# Tuning a minibinder against Arabidopsis SUN domain-containing protein 5

The target is the SUN domain of SUN domain-containing protein 5 from Arabidopsis thaliana.

Target sequence: NGSSQLVNNGTRYRLEPDGNGYNYASAMKGAKVVDHNKEAKGASNVLGKDHDKYLRNPCSVSDKYVVIELAEETLVDTVRIANFEHYSSNPKEFSLSGSLSFPSDMWTPAGSFAAANVKQIQSFRLPEPKWLRYLKLNLVSHYGSEFYCTLSVVEVFGIDA

Starting binder sequence: DDSLDDDEMSPEEQRKIKMRVSDLFDYVKGMSEKEQEAQIKAFLKSLGGKLTREGRALMRRLIKELRRELRKAR

Folding the sequences together gives this model.
């Protein structure tokens, strides 16, 4: 069967069949992008398995964001991101906020982070786990001076009810 | 062909060029003519040295077409 758990410090984490943590931002599991800035193209690609596809924005856009409906209501504790696209600027500062409803007038801050300038997946632990159904990711700044700012992968980990 | 020399464009490069120019059109079509030209120049400067010879030729053709379409949309 495809459902198992890891108990760590009394917390039960759902696992993928291969033993990795269960990704609540997977399109195959029902996660989807429900909102993004108007300039963004390919936003849903960050939830897919095809690493040759990606979210893309001109770097000069000032308000770059996506809102992800998670596969389940999740007590989120970790987010991973990656940009694998060549000839694009990697994300630097980004922030997360969350909500149990969408649309929402009230987004709860979930953390601010600085990514390294690499084409590898990077993991970020939230300062405090948050119950979310909707995760908003804001791309605040970028490295370099390429015309396009891209993002290939967003993964979300934690526990569901 | 498993490999291409430095001047030949792969089908993947062709698709990426077309997608990026299409994205550029959508991004700039509502801007003033002055702003459109500034963005097109920045786009070309960012990519100019990274393309194969065939890729640069395709880029020039598509940018010519993009400018034509922008004039129609004004």
């Amino acid at each position: 069967n495809g459902s198992s758990q890891l108990v760590n410090n009394g917390t039960r984490y759902r696992l993928e069949p291969d033993g990795n943590g269960y990704n609540y931002a997977s399109a195959m599991k029902g996660a989807k992008v429900v909102d993004h800035n108007k300039e963004a193209k390919g936003a849903s690609n960050v939830l897919g398995k095809d690493h040759d596809k990606y979210l893309r924005n001109p770097c000069s856009v000032s308000d770059k964001y996506v809102v992800i409906e998670l596969a389940e209501e999740t007590l989120v504790d970790t987010v991973r991101i990656a940009n694998f696209e060549h000839y694009s600027s990697n994300p630097k500062e980004f922030s997360l906020s969350g909500s149990l409803s969408f649309p929402s007038d009230m987004w709860t801050p979930a953390g601010s982070f600085a990514a390294a300038n690499v084409k590898q997946i990077q993991s970020f632990r939230l300062p405090e786990p948050k119950w979310l159904r909707y995760l908003k990711l804001n791309l605040v700044s970028h490295y370099g001076s390429e015309f396009y700012c891209t993002l290939s992968v967003v993964e979300v980990f934690g526990i569901d009810a | 062909d498993d490999s291409l020399d430095d001047d030949e464009m792969s089908p993947e490069e062709q698709r990426k060029i077309k997608m990026r120019v299409s994205d550029l059109f959508d991004y700039v079509k509502g801007m003033s003519e002055k702003e459109q030209e500034a963005q097109i120049k920045a786009f070309l400067k960012s990519l100019g040295g990274k393309l194969t010879r065939e890729g640069r030729a395709l880029m020039r053709r598509l940018i010519k077409e993009l400018r034509r379409e922008l004039r129609k949309a004004r």

All structures and binding outcomes here are computed predictions, not measured results.

## The helix faces around target K41, F147 and Y148

What happens when the binder's first helix takes D to W at position 23 and D to S at position 26? The pair ranks far worse than the start, our initial working design. Binder D23 forms a salt bridge with target R56, and D26 with target K41. The variant has no reliable pose, plausibly because both charge pairs vanish and a bulky ring arrives.

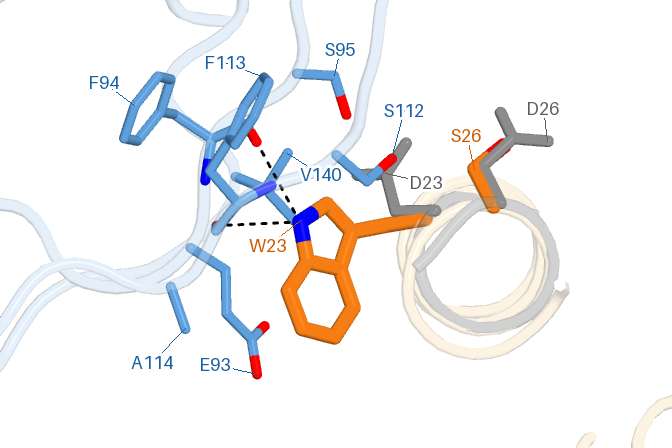
D to W at 23 and D to S at 26, with the old binder overlaid on the new pose near target E93, F94 and F113; old side chains are gray, new ones orange and target residues blue. These views use one predicted model apiece and draw its polar contacts as dashes; the description keeps to bonds found in a majority of the models.

How about R to I at position 20, with F to Y at position 43 on the second helix? This variant underperforms badly in silico and cannot be placed with confidence. Isoleucine cannot reproduce binder R20's salt bridge to target E85 or its hydrogen bonds to the H86 and Y87 backbone. Tyrosine adds a hydroxyl where binder F43 meets target F147 and Y148. Either mutation could be responsible.

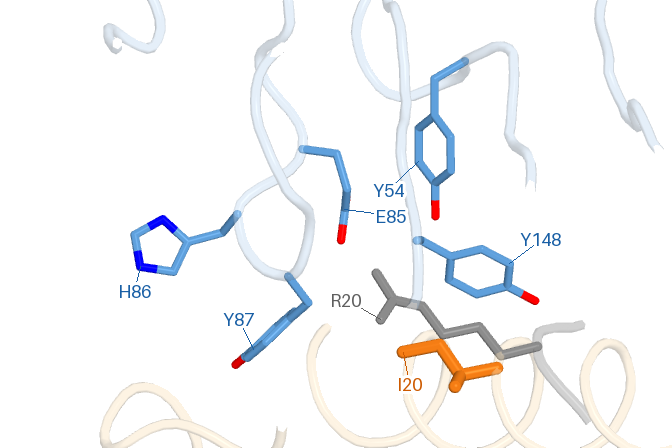
R to I at 20, near target E85, H86, Y87 and Y148.

What follows from Y to T at position 27 and F to I at position 43? The calculation strongly disfavors them, leaving the pose uncertain. Binder Y27 lies against target E39, P58, V61 and F147, and binder F43 also touches F147. Two smaller, branched side chains probably cover this surface poorly.

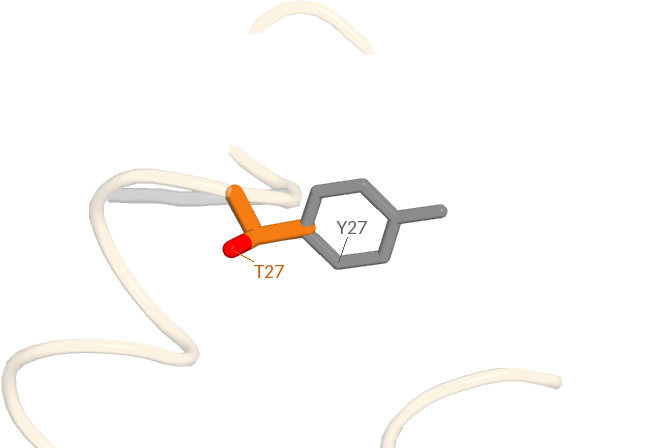
Y to T at 27, with the old binder overlaid on the new pose.

And D to E at position 26, with F to Q at position 43? The result is far inferior by the score, with no dependable pose. Glutamate keeps the charge facing target K41 but lengthens its reach, while glutamine puts a polar amide beside target F147 and Y148. Ring loss is a reasonable suspect, though it is not tested alone.

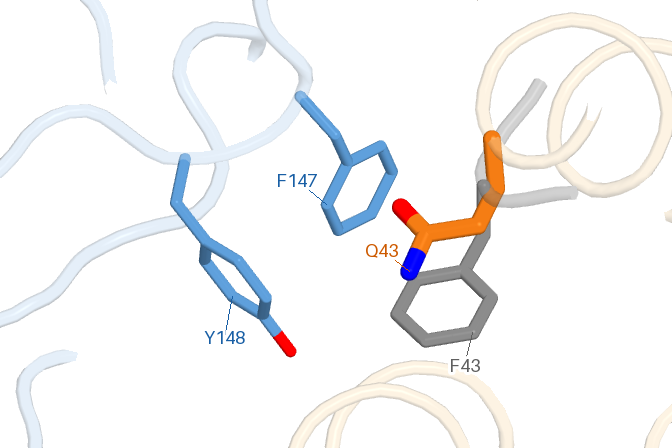
F to Q at 43, beside target F147 and Y148.

What do E to K at position 12 and Y to F at position 27 do? Together they are predicted to bind better, and this becomes the working design. On the first helix, binder E12 sits near the like-charged target D52, whereas K12 forms a salt bridge with it. Binder F27 gives up a hydrogen bond to target S60 but retains the ring's packing. The charge reversal is a likely explanation, but the mutations share the credit.

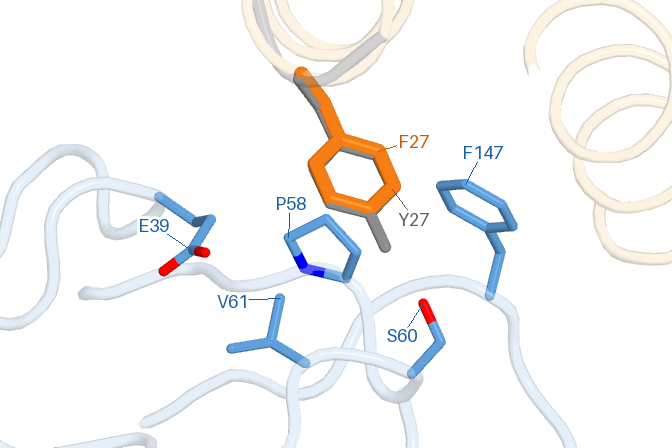
Y to F at 27, among target E39, P58, S60, V61 and F147.

How does F to I at position 27 fare alone? It ranks far worse, and no trustworthy pose emerges. Isoleucine is hydrophobic too, so the surface formed by target P58, V61 and F147 seems to need the breadth of an aromatic ring.

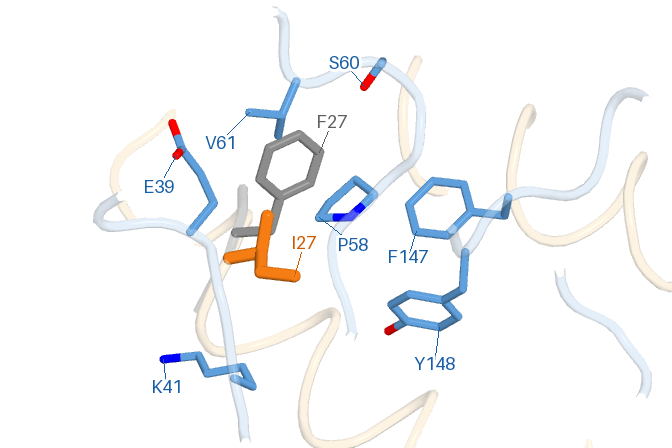
F to I at 27, near target E39, P58, V61 and F147.

What about Q to Y at position 39, on the second helix? Predicted binding is much worse, with no clear placement. Binder Q39 only grazes target S60 and F147, so lost contacts explain little. A ring may crowd this edge.

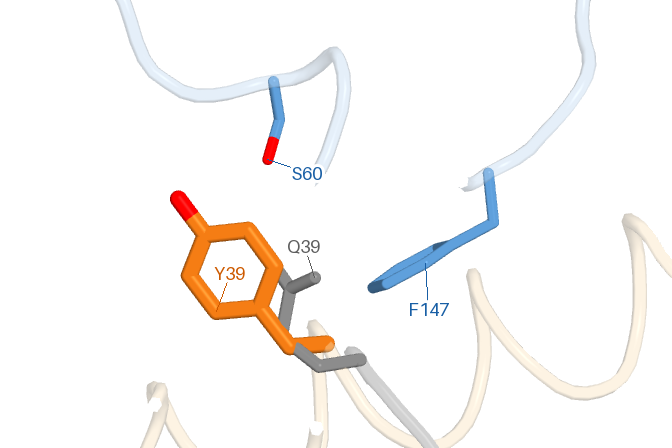
Q to Y at 39, beside target S60 and F147.

## The patch around target E85 and the binder's periphery

How does the design respond to R to F at position 20? It outperforms the working design in silico, and F20 is carried forward. Arginine's salt bridge to target E85 and hydrogen bond to the Y87 backbone give way to ring packing against target Y54, E85 and Y148. The backbone hydrogen bond to Y148 survives, and binder K16 and L51 now reach target Y87. Packing may be worth more here than polar bonds that compete with water.

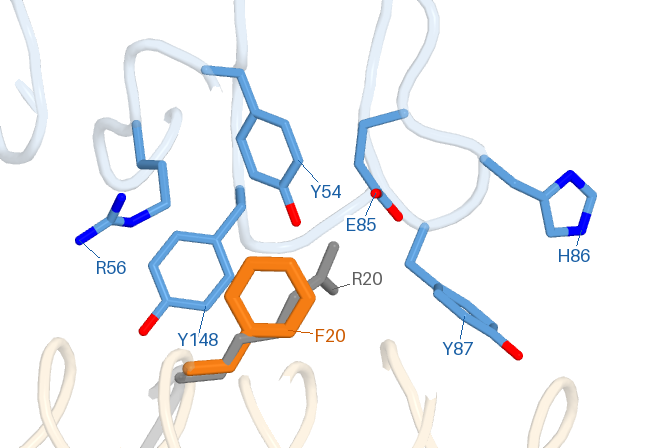
R to F at 20, among target Y54, E85, Y87 and Y148.

What if K to E at position 12 accompanies F to R at position 20? This double reversal ranks far worse. Binder R20 recovers its polar bonds, but the bridge to target D52 disappears and binder K16 stops packing against target E85 and Y87. That supports keeping K12 and F20.

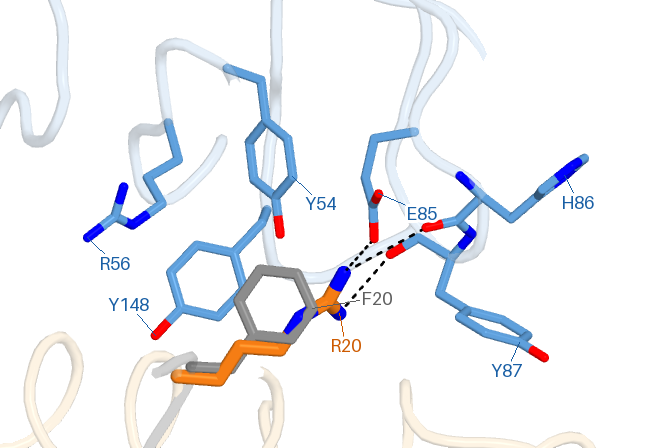
F to R at 20, among target Y54, E85, H86, Y87 and Y148.

Where do E to I at position 13 and L to Y at position 47 land? They score about level with the working design and are not kept. Binder position 13 still only brushes target Y87. On the second helix, Y47 adds packing with target Y87, F147 and Y148 and hydrogen bonds to the target backbone, where L47 has no steady contact. Extra contacts need not improve a ranking.

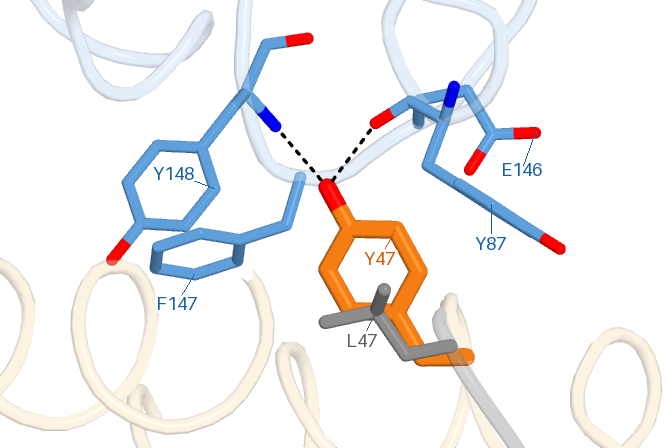
L to Y at 47, near target Y87, E146, F147 and Y148.

What comes of D to Q at position 26 with Q to F at position 39? The pair is heavily disfavored by the calculation, and its pose is unresolved. Neutral glutamine cannot keep the salt bridge to target K41, and binder position 39 again receives a ring. Both may contribute.

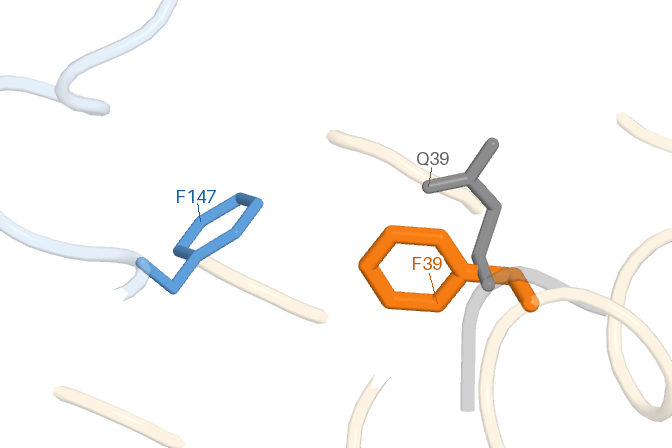
Q to F at 39, near target F147, with the old binder overlaid on the new pose.

What is the effect of E to Y at position 8, in a loop, and L to A at position 66, in the third helix? The variant ranks worse. Neither position touches the target steadily before or after, and binder E13 even gains a hydrogen bond to target Y87. The contacts do not explain this round, though alanine might support the binder's fold less well.

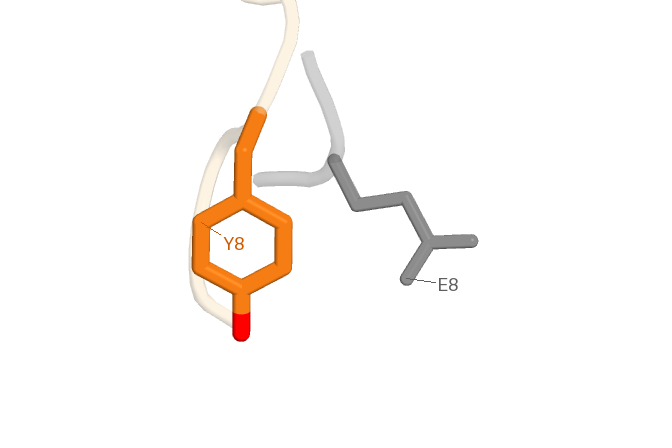
E to Y at 8, with no target residue close enough to draw.

How do M to Q at position 19 and F to K at position 20 compare? They are inferior by the score. Binder Q19 gains a hydrogen bond to target R56 but loses methionine's packing against Y54. Binder K20 bridges to target E85 and hydrogen bonds to Y54, while binder K16 shifts its packing from target E85 and Y87 to D52. Once more, polar bonds seem a poor exchange for nonpolar coverage, although the two effects cannot be separated.

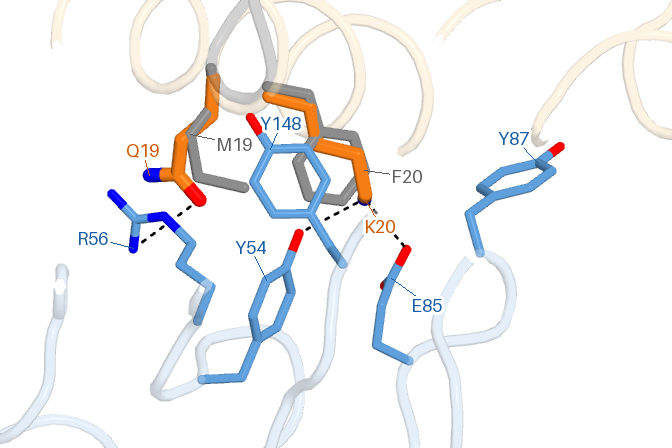
M to Q at 19 and F to K at 20, among target Y54, R56, E85, Y87 and Y148.

What does K to R at position 16 bring? The ranking hardly moves, so K16 stays. Both side chains bridge to target E85 and rest against Y87, suggesting that either positive residue serves.

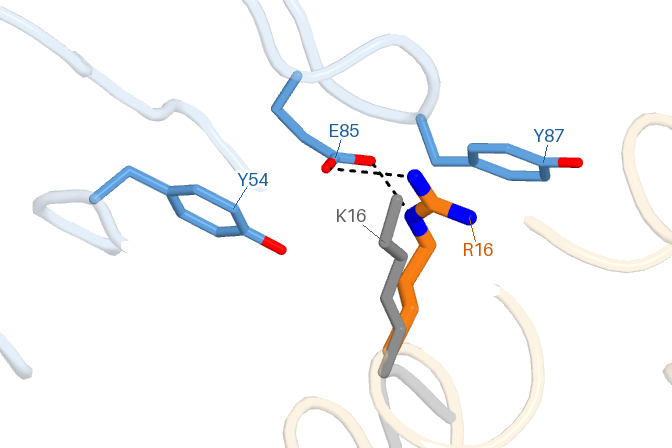
K to R at 16, near target Y54, E85 and Y87.

## The rim at target Y87 and E146

What happens with E to M at position 13 and L to M at position 44? The pair ranks slightly better and becomes the working design. Binder M13 settles against target Y87, which glutamate only skims, while binder L51 loses that contact. M44, on the second helix, makes no steady target contact, just like the leucine it replaces.

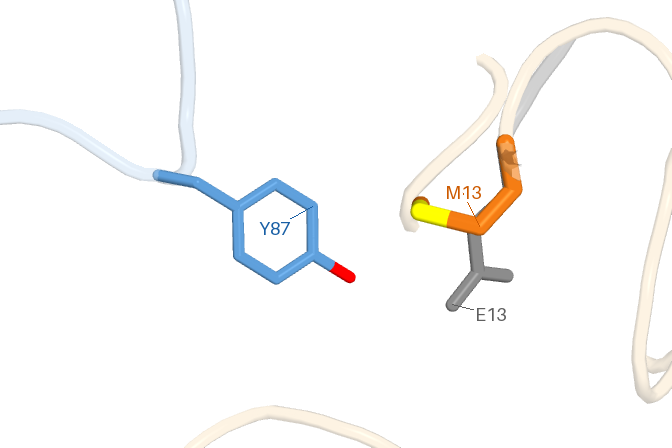
E to M at 13, beside target Y87.

How about M to E at position 19 with S to R at position 46? Predicted binding is about the same, and neither is retained. Binder E19 gains a salt bridge to target R56 but loses contact with Y54. Binder R46 keeps serine's packing against target E146 and F147 without its hydrogen bonds. Gains and losses may cancel.

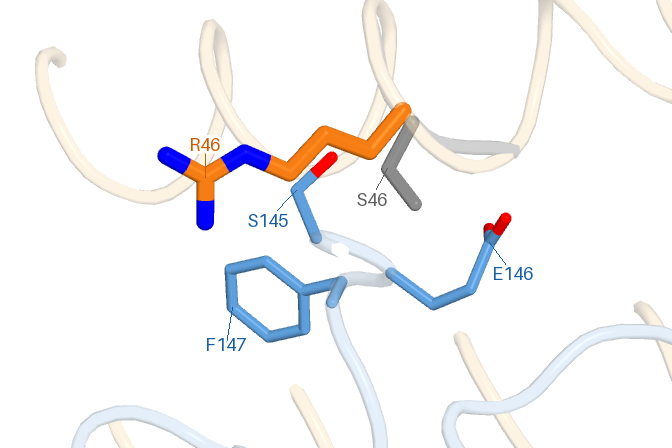
S to R at 46, beside target S145, E146 and F147.

And M to E at position 13 on its own? The calculation shows no real preference, so M13 stays. Packing against target Y87 fades at this position but returns at binder L51. The earlier slight gain therefore cannot be firmly assigned to M13.

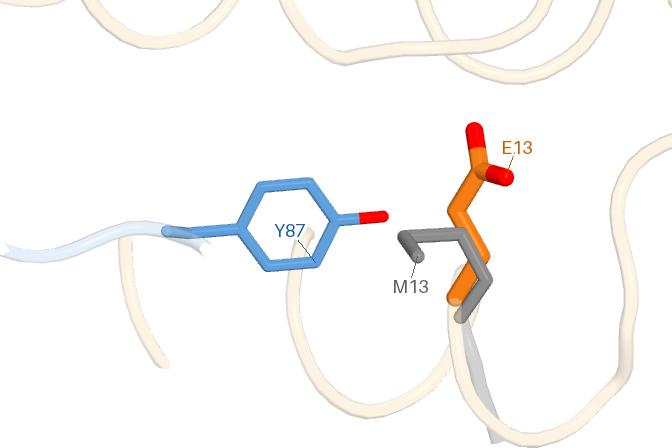
M to E at 13, beside target Y87.

## The interface as a whole

The best design of the series carries K12, M13, F20, F27 and M44. It ranks far better than the start, and its interface is predicted with confidence.

Final binder sequence: DDSLDDDEMSPKMQRKIKMFVSDLFDFVKGMSEKEQEAQIKAFMKSLGGKLTREGRALMRRLIKELRRELRKAR

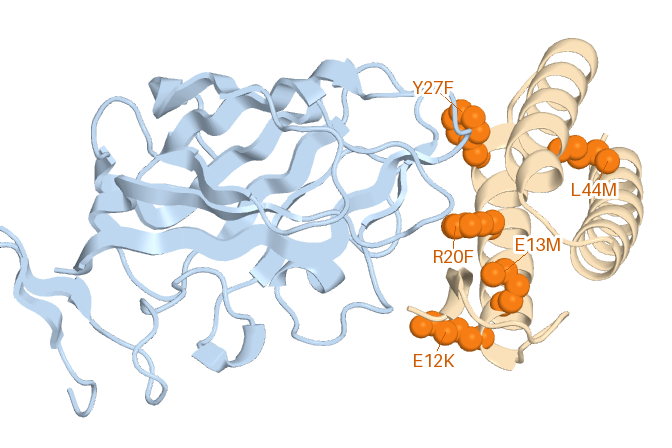
The final complex, with the target pale blue, the binder pale orange and side chains that differ from the start as orange spheres.

The predictions favor a binder with an aromatic center: F20 against target E85 and Y148, F27 across target P58, V61 and F147, and F43 against target F147 and Y148. Single mutations support the rings at 20 and 27, whereas the case for F43 rests on paired changes.

Around that center, they favor complementary charges: binder K12 facing target D52, K or R at 16 facing target E85, and D23 and D26 facing target R56 and K41. Binder K50 also pairs with target E146, though it is never varied. Positions 13, 19, 46 and 47 appear more tolerant in the combinations tried.

The calculations argue against a ring at binder position 39, a smaller branched residue at 27, and a positive side chain in place of F20. With less certainty, they also discourage replacing F43 or removing the acids at 23 and 26.